Designing a nanobody against a bacterial UPF0235 protein

How does a binder grip a surface made largely of beta strands and short loops? On the bacterial UPF0235 protein GWN00_26700, the site combines nonpolar side chains with exposed backbone groups. The former offer surface to bury, while the latter need hydrogen-bond partners if they are to give up water. Every structure and binding effect described here is computed, not measured.

Target sequence: MQKFKITNAEGGAAFQVMVTPNANTNQLIGKENDVVQIDLKVVSNHAAIDRALVAFLAEKLGLSLEKIAITAGKSVEKRVVIVMGITPEEVEERLFR

Starting nanobody: DVQLVESGGGLVHPGGSLRLSCAASGRNVRNLIYGWFRQAPGKDREFVAAIIWIVDITYYADSVQGRFTISRDNDKNSVYLQMNSLKPEDTAVYYCAAKGLNGIMDDPSEYDYWGRGTQVTVSS

Predicted complex (target, then binder):
């Protein structure tokens, strides 16, 4: 069984997300090459994307907002998401099952 | 309330190596992104490398990829920059910096905590 790459962190997990902004709905599309694919109904702006992504993941994972951090480098679309208080296995279960 | 102290700078010949250290102290020093930035005379401060402490994920500027390695030591609350194959163009003051886990890691304006810097000079 192929699993997307979720890094075990102290007290949590980390994974990569590819965001498609300007979408019609907020929607988990799936995973591709170990990167979680998410559509967001939000303008293509770093801060707007991050706010919408945190809210979306908090609902999907059952986490409070302060347990989720999102960082980006040069790419507007790619993020590293860090979640606290759940395991990599729980992340996969809550996102994909 | 995070303090950062750099050390390990110096004079080195081209092709040489140096290891910079950044000792972090304060509260929640592990829930941070640590970055190395550098500033050459007459130039803007530029991104060198970053590490997301809790997950040990690293990023590098194109100009140093393959030559520099950022790492951290949980026991010493320290971040390191191993600099190999040094070139005269690497001459700069190197700064350790830290920020929260959100935002953009290669933008110096996003970093809240800064060290005072350590000089690296690569010269014949």
């Amino acid at each position: 069984m192929q699993k997307f790459k979720i890094t075990n962190a102290e007290g949590g997990a980390a994974f990569q997300v590819m965001v498609t902004p300007n979408a019609n709905t907020n929607q988990l599309i799936g995973k591709e090459n170990d990167v979680v694919q998410i559509d967001l109904k939000v303008v293509s702006n770093h801060a707007a994307i991050d706010r919408a992504l945190v809210a979306f993941l908090a609902e999907k994972l059952g986490l409070s907002l302060e347990k989720i951090a999102i960082t980006a480098g040069k790419s507007v679309e790619k993020r590293v998401v860090i979640v606290m208080g759940i395991t990599p296995e729980e992340v996969e279960e809550r996102l994909f099952r | 309330d995070v303090q950062l102290v750099e050390s390990g700078g110096g004079l080195v010949h081209p092709g040489g190596s140096l290891r910079l250290s950044c000792a972090a102290s304060g509260r929640n020093v592990r829930n941070l992104i640590y970055g190395w930035f550098r500033q050459a005379p007459g130039k803007d401060r530029e991104f060198v490398a970053a590490i997301i402490w809790i997950v040990d994920i690293t990023y590098y500027a194109d100009s140093v990829q393959g030559r520099f390695t950022i790492s951290r030591d949980n026991d010493k609350n320290s971040v390191y920059l191993q600099m190999n194959s040094l070139k005269p163009e690497d001459t700069a003051v190197y700064y350790c910096a830290a920020k929260g886990l959100n935002g953009i890691m290669d933008d110096p304006s996003e970093y809240d905590y800064w060290g005072r810097g350590t000089q690296v000079t690569v010269s014949s």

Numbering runs sequentially along each chain, not by an antibody scheme. Initially, the nanobody's CDR3 loop runs along target residues A69 to G73, hydrogen-bonding to their backbone at I70 and A72. CDR2 covers target A14, V80 and I82, and I33 in CDR1 rests on target T71. Each step makes substitutions in the running best nanobody and is compared with it.

1. What does M105I do in CDR3? It ranks higher and becomes the running best. Methionine lies across target T71, A72 and G73, whereas isoleucine packs only against T71 and keeps the backbone hydrogen bond to A72. The smaller footprint does not explain the gain, although a less flexible side chain may cost less to hold in place.

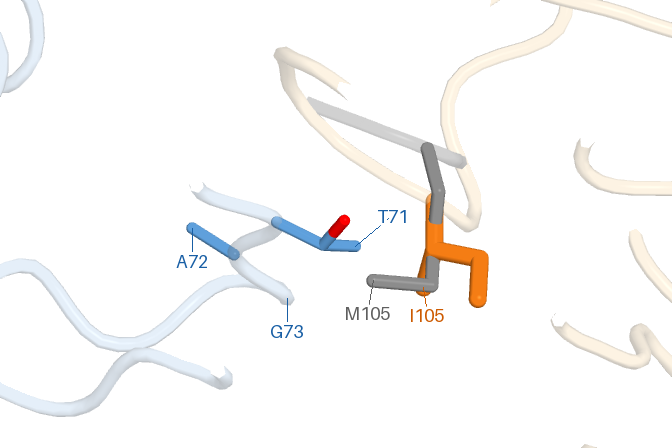
M105I is shown beside target T71, A72 and G73, with the old side chain gray, the new one orange and target residues blue. Only one of the repeated predictions is pictured each time, with dashes for its possible hydrogen bonds; a bond that most other predictions lack is treated as absent in the text.

2. How does I57Y fare in CDR2? It is predicted to be neutral, so the running best stands. Tyrosine keeps isoleucine's contact with target V80 but loses F4. Elsewhere, binder D106 gains a hydrogen bond to the backbone of target K74 while binder I105 slips off T71, so gains and losses may cancel.

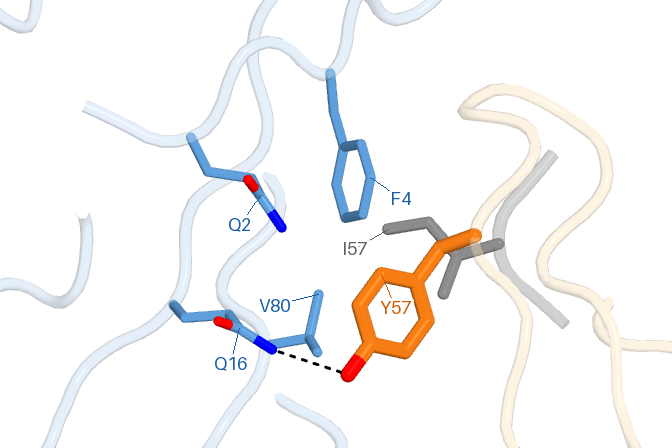
I57Y is shown with target Q2, F4, Q16 and V80.

3. What happens when I54A and I57L in CDR2 join N102W and I104S in CDR3? The variant ranks far lower and is dropped. No reliable bound arrangement emerges, so only the old contacts are known. Binder I54 covers target I6 and I82, I57 covers F4 and V80, N102 hydrogen-bonds to the I70 backbone, and I104 meets H46. Blame cannot be assigned among so many changes.

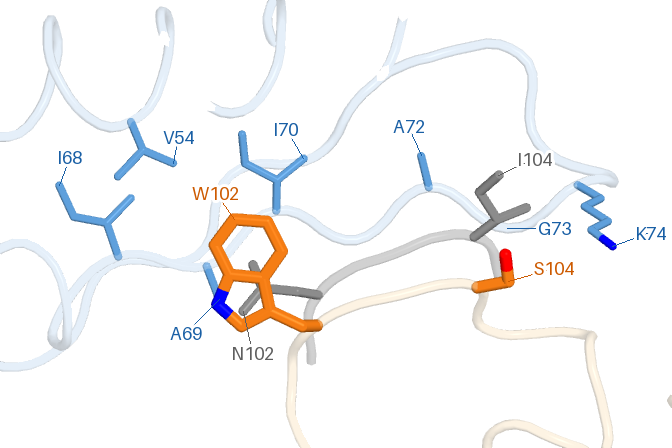
N102W and I104S are shown with target V54, I68 to I70 and A72 to K74.

4. What about N102E with I105A, both in CDR3? The pair is computed to be unfavorable and is not kept. Glutamate still touches target A69 but loses the hydrogen bond to the I70 backbone, plausibly because it lacks asparagine's amide donor. Alanine retains the backbone bond to target A72 but no longer packs against T71. Either loss could matter.

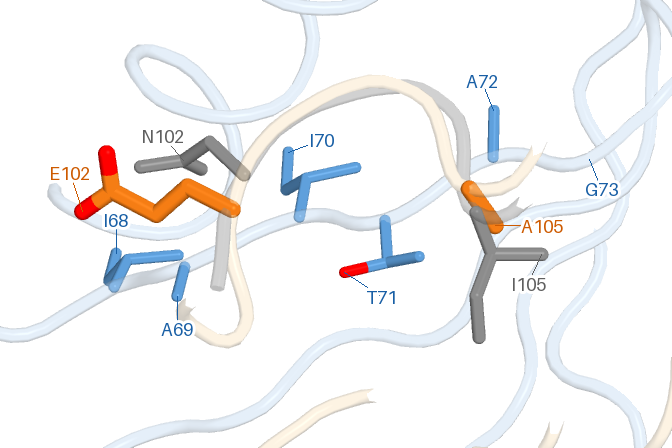
N102E and I105A are shown along target I68 to G73.

5. Where do N31L, I57L, Y59F and I104V, spread over all three CDRs, leave the design? It ranks about level, and the running best is unchanged. Binder L31 only grazes target M84, L57 preserves the contacts with F4 and V80, and F59 settles more fully on V80. At 104, valine meets target G73 and K74 instead of H46. These nonpolar replacements seem to redistribute contact without net benefit.

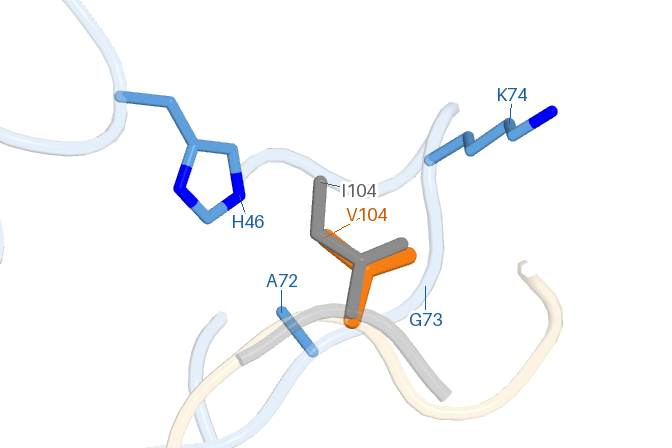
I104V is shown with target H46, A72, G73 and K74.

6. What follows from I105W in CDR3? It outperforms the running best by a wide margin in silico and replaces it. Where isoleucine packs only against target T71, tryptophan spans T71, A72 and G73, with the backbone bond to A72 intact. Methionine reaches the same residues, so reach alone is not the explanation. A broad, rigid ring probably suits the flat surface left by alanine and glycine.

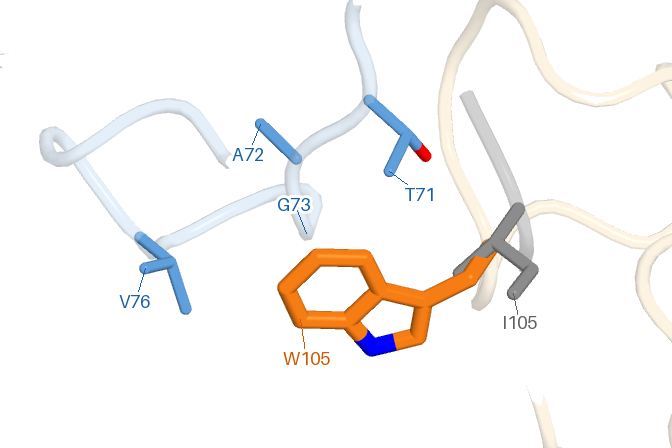
I105W is shown with target T71, A72, G73 and V76.

7. What does I104S do by itself, next door in CDR3? It is predicted to impair binding and is set aside. Isoleucine now lies against target A72, G73 and K74, whereas serine only brushes T71, A72 and K74. Binder V55 also loses target F4. A small polar side chain apparently leaves too much of this loop uncovered.

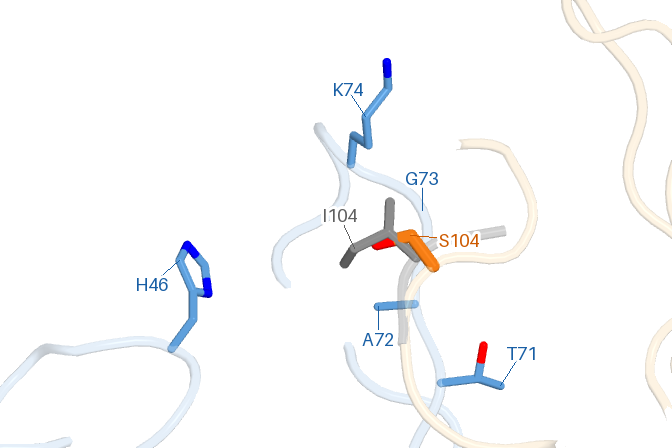
I104S is shown with target H46 and T71 to K74.

8. How do R30A, V55R, Y59N and L101I fare together? They rank much lower, and none is carried forward. The variant has no dependable placement on the target. Before substitution, binder R30 and Y59 make only glancing contacts, while V55 packs against target F4 and L101 against A69. Arginine's charge may suit the nonpolar patch at 55 poorly, but this step does not isolate it.

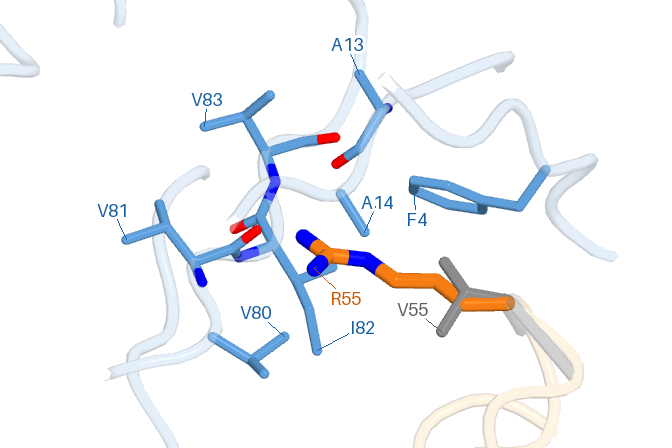
V55R, laid onto the earlier design's pose, is shown with target F4, A13, A14 and V80 to V83.

9. What comes of pairing G103F with W105L in CDR3? The pair is predicted to be strongly deleterious and is discarded, with no trustworthy complex to inspect. In the running best, G103 hydrogen-bonds through its backbone to target I70, T71 and A72, a close approach that may leave no room for a phenyl ring. Leucine also removes the tryptophan that helped in step 6, so glycine's role remains an inference.

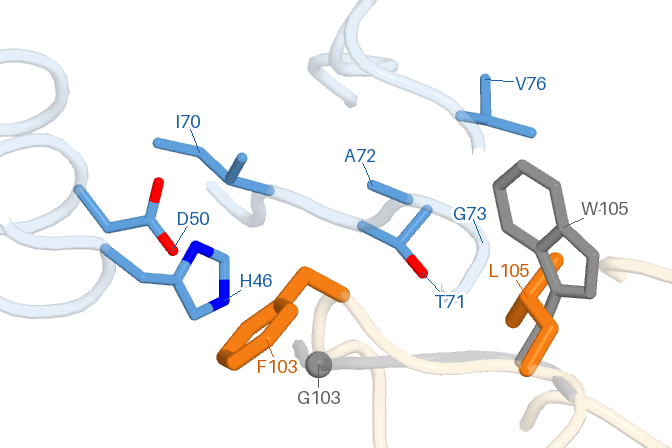
G103F and W105L, laid onto the earlier design's pose, are shown with target H46, D50, I70 to G73 and V76.

10. What is the result of V55I in CDR2 with L101P, N102W and I104S in CDR3? The set badly underperforms in silico and is dropped. Its position on the target is uncertain. Proline constrains the backbone where binder L101 meets target A69, tryptophan removes the asparagine that bonds to I70, and serine is already unfavorable alone. Little can be learned here about V55I, at the contact with target F4.

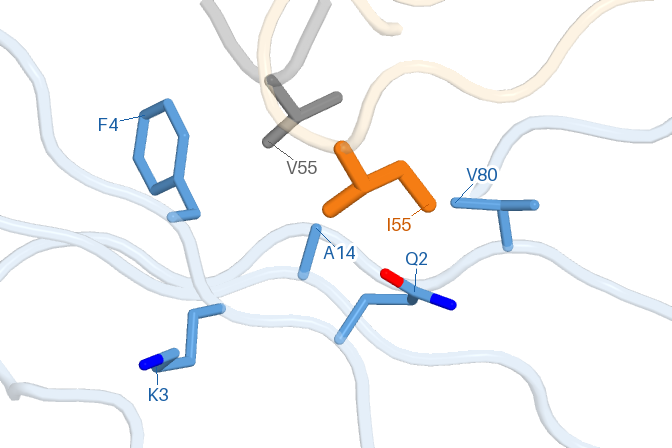
V55I is shown with target Q2, K3, F4, A14 and V80.

11. How does V55W alone affect the design? It ranks lower, so valine stays. Tryptophan leaves valine's partner, target F4, for K5, A13, A14 and I82, and binder L101 loses target A69. Touching more residues is no guarantee of a better fit, and the ring may be too bulky to sit where valine does.

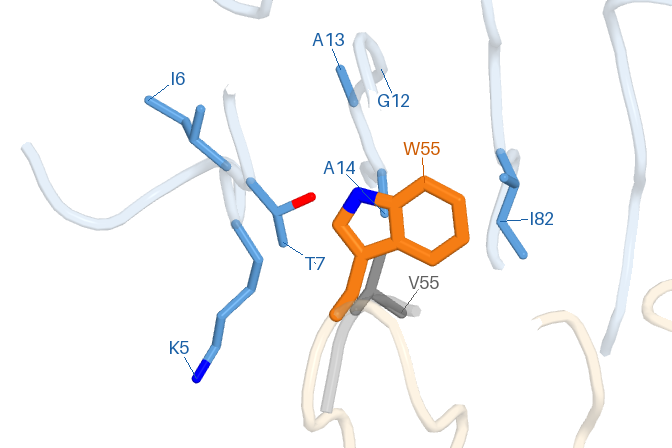
V55W is shown with target K5 to T7, G12 to A14 and I82.

12. What does N31D change in CDR1? It is predicted to be neutral and is not adopted. Neither asparagine nor aspartate holds a steady contact with the target, which probably explains why the added charge matters so little.

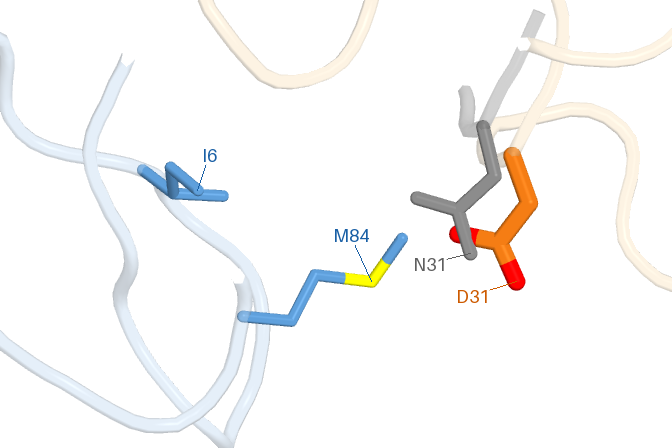
N31D is shown with target I6 and M84.

13. How do V55I and I57K in CDR2 combine with I104L and E110D in CDR3? Together they are computed to be favorable, giving a new running best. Binder I55 keeps target F4 and adds A14, while K57 gives up isoleucine's contact with Q2. At 104, the contact narrows from target A72, G73 and K74 to K74 alone, and 110 has no lasting contact before or after. The extra nonpolar packing at 55 is a plausible contributor, but no substitution can be credited individually.

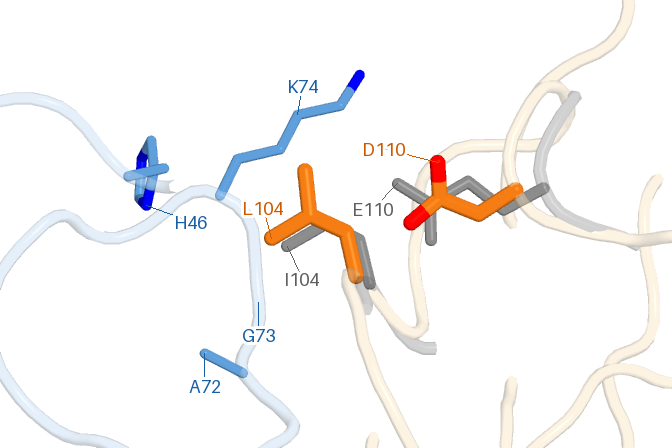
I104L and E110D are shown with target H46, A72, G73 and K74.

14. What does I54M bring to CDR2? The ranking hardly moves, and isoleucine remains. Methionine leaves target F4 and I6 to pack against N8 and M84, and its backbone hydrogen-bonds to T7. The new interactions appear only to compensate for those surrendered.

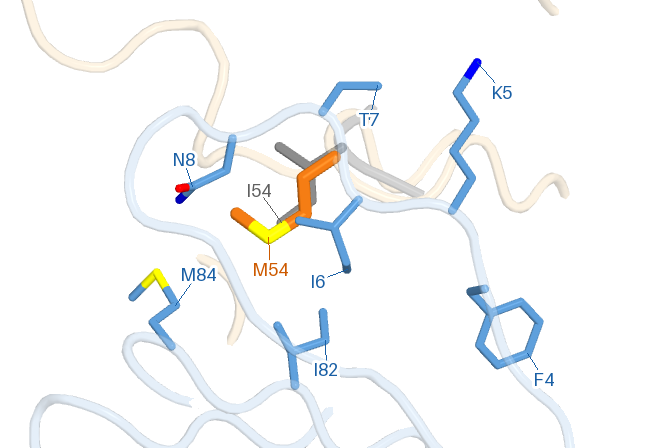
I54M is shown with target F4 to N8, I82 and M84.

15. How does L104F compare in CDR3? It ranks about the same, leaving the running best in place. Phenylalanine extends leucine's contact with target K74 to H46 and G73. The ring evidently fits, but the contacts do not explain why wider coverage earns nothing.

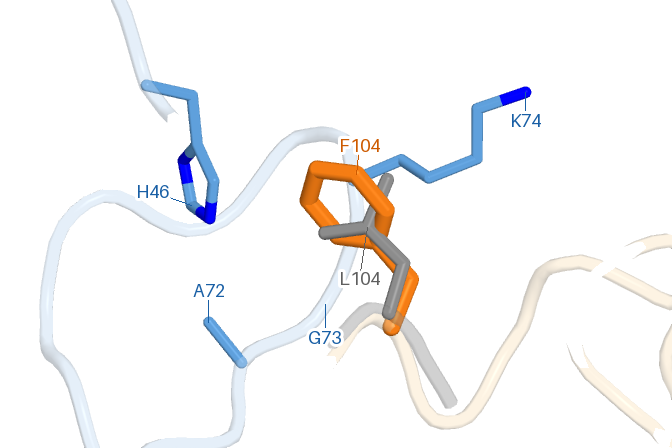
L104F is shown with target H46, A72, G73 and K74.

16. What happens with I33N, I54L, I55M and L101M across the three CDRs? They are predicted to impair binding severely and are rejected. Binder N33 loses target T71, and L54 abandons F4 and I6 for a faint contact with T7. Binder M55 keeps target A14 but trades F4 for V80, while M101 stays on I82. The combined loss of nonpolar packing is a likely cause.

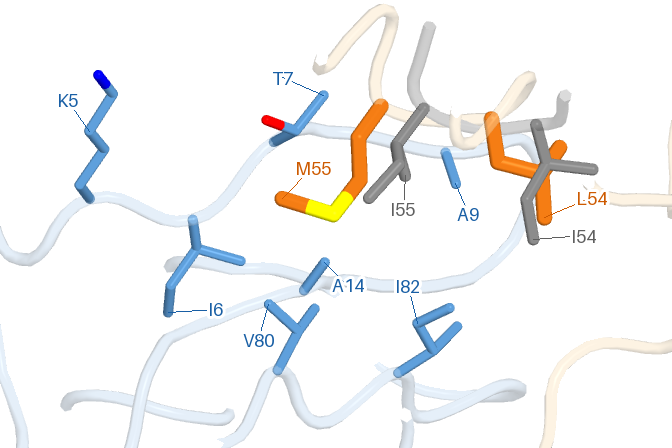
I55M and I54L are shown with target K5 to T7, A9, A14, V80 and I82.

17. What do N31Q in CDR1 and L104Y in CDR3 do together? They are predicted to be beneficial, and both enter the running best. The longer glutamine packs against target I6, which asparagine only skims, although binder I54 loses that contact. Tyrosine covers target H46, G73 and K74, as phenylalanine does, and also hydrogen-bonds to H46. That bond may be the difference, but N31Q could share the credit.

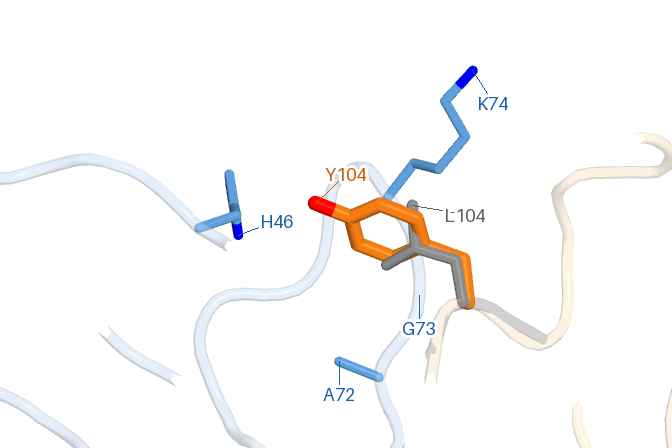
L104Y is shown with target H46, A72, G73 and K74.

The design from step 17 is the overall best. It ranks far higher than the start, has a confidently modelled interface, and carries N31Q, V55I, I57K, I104Y, M105W and E110D.

Final nanobody: DVQLVESGGGLVHPGGSLRLSCAASGRNVRQLIYGWFRQAPGKDREFVAAIIWIIDKTYYADSVQGRFTISRDNDKNSVYLQMNSLKPEDTAVYYCAAKGLNGYWDDPSDYDYWGRGTQVTVSS

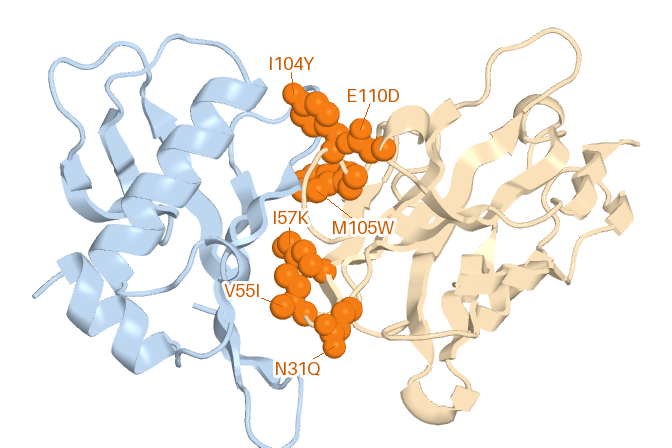
The whole final complex is shown with the target pale blue, the binder pale orange and side chains that differ from the start as orange spheres.

What, then, does this target want? The predictions favor a CDR3 that hydrogen-bonds along the backbone of target I70 to K74, through binder N102, G103, W105 and D106. Tryptophan at 105, lying over target T71 to G73, has the clearest individual support. Position 104 favors a substantial side chain, with tyrosine also able to bond to target H46. Asparagine at 102 and glycine at 103 look worth preserving, though neither is varied alone.

Around this core, the predictions favor medium-sized aliphatic residues, with binder I33 on target T71, I54 and I55 around F4, and L101 on I82. Glutamine at 31 can reach target I6, while position 57 appears tolerant. They disfavor serine at 104, tryptophan at 55, and combinations that strip nonpolar packing or disturb the hydrogen-bonded stretch of CDR3.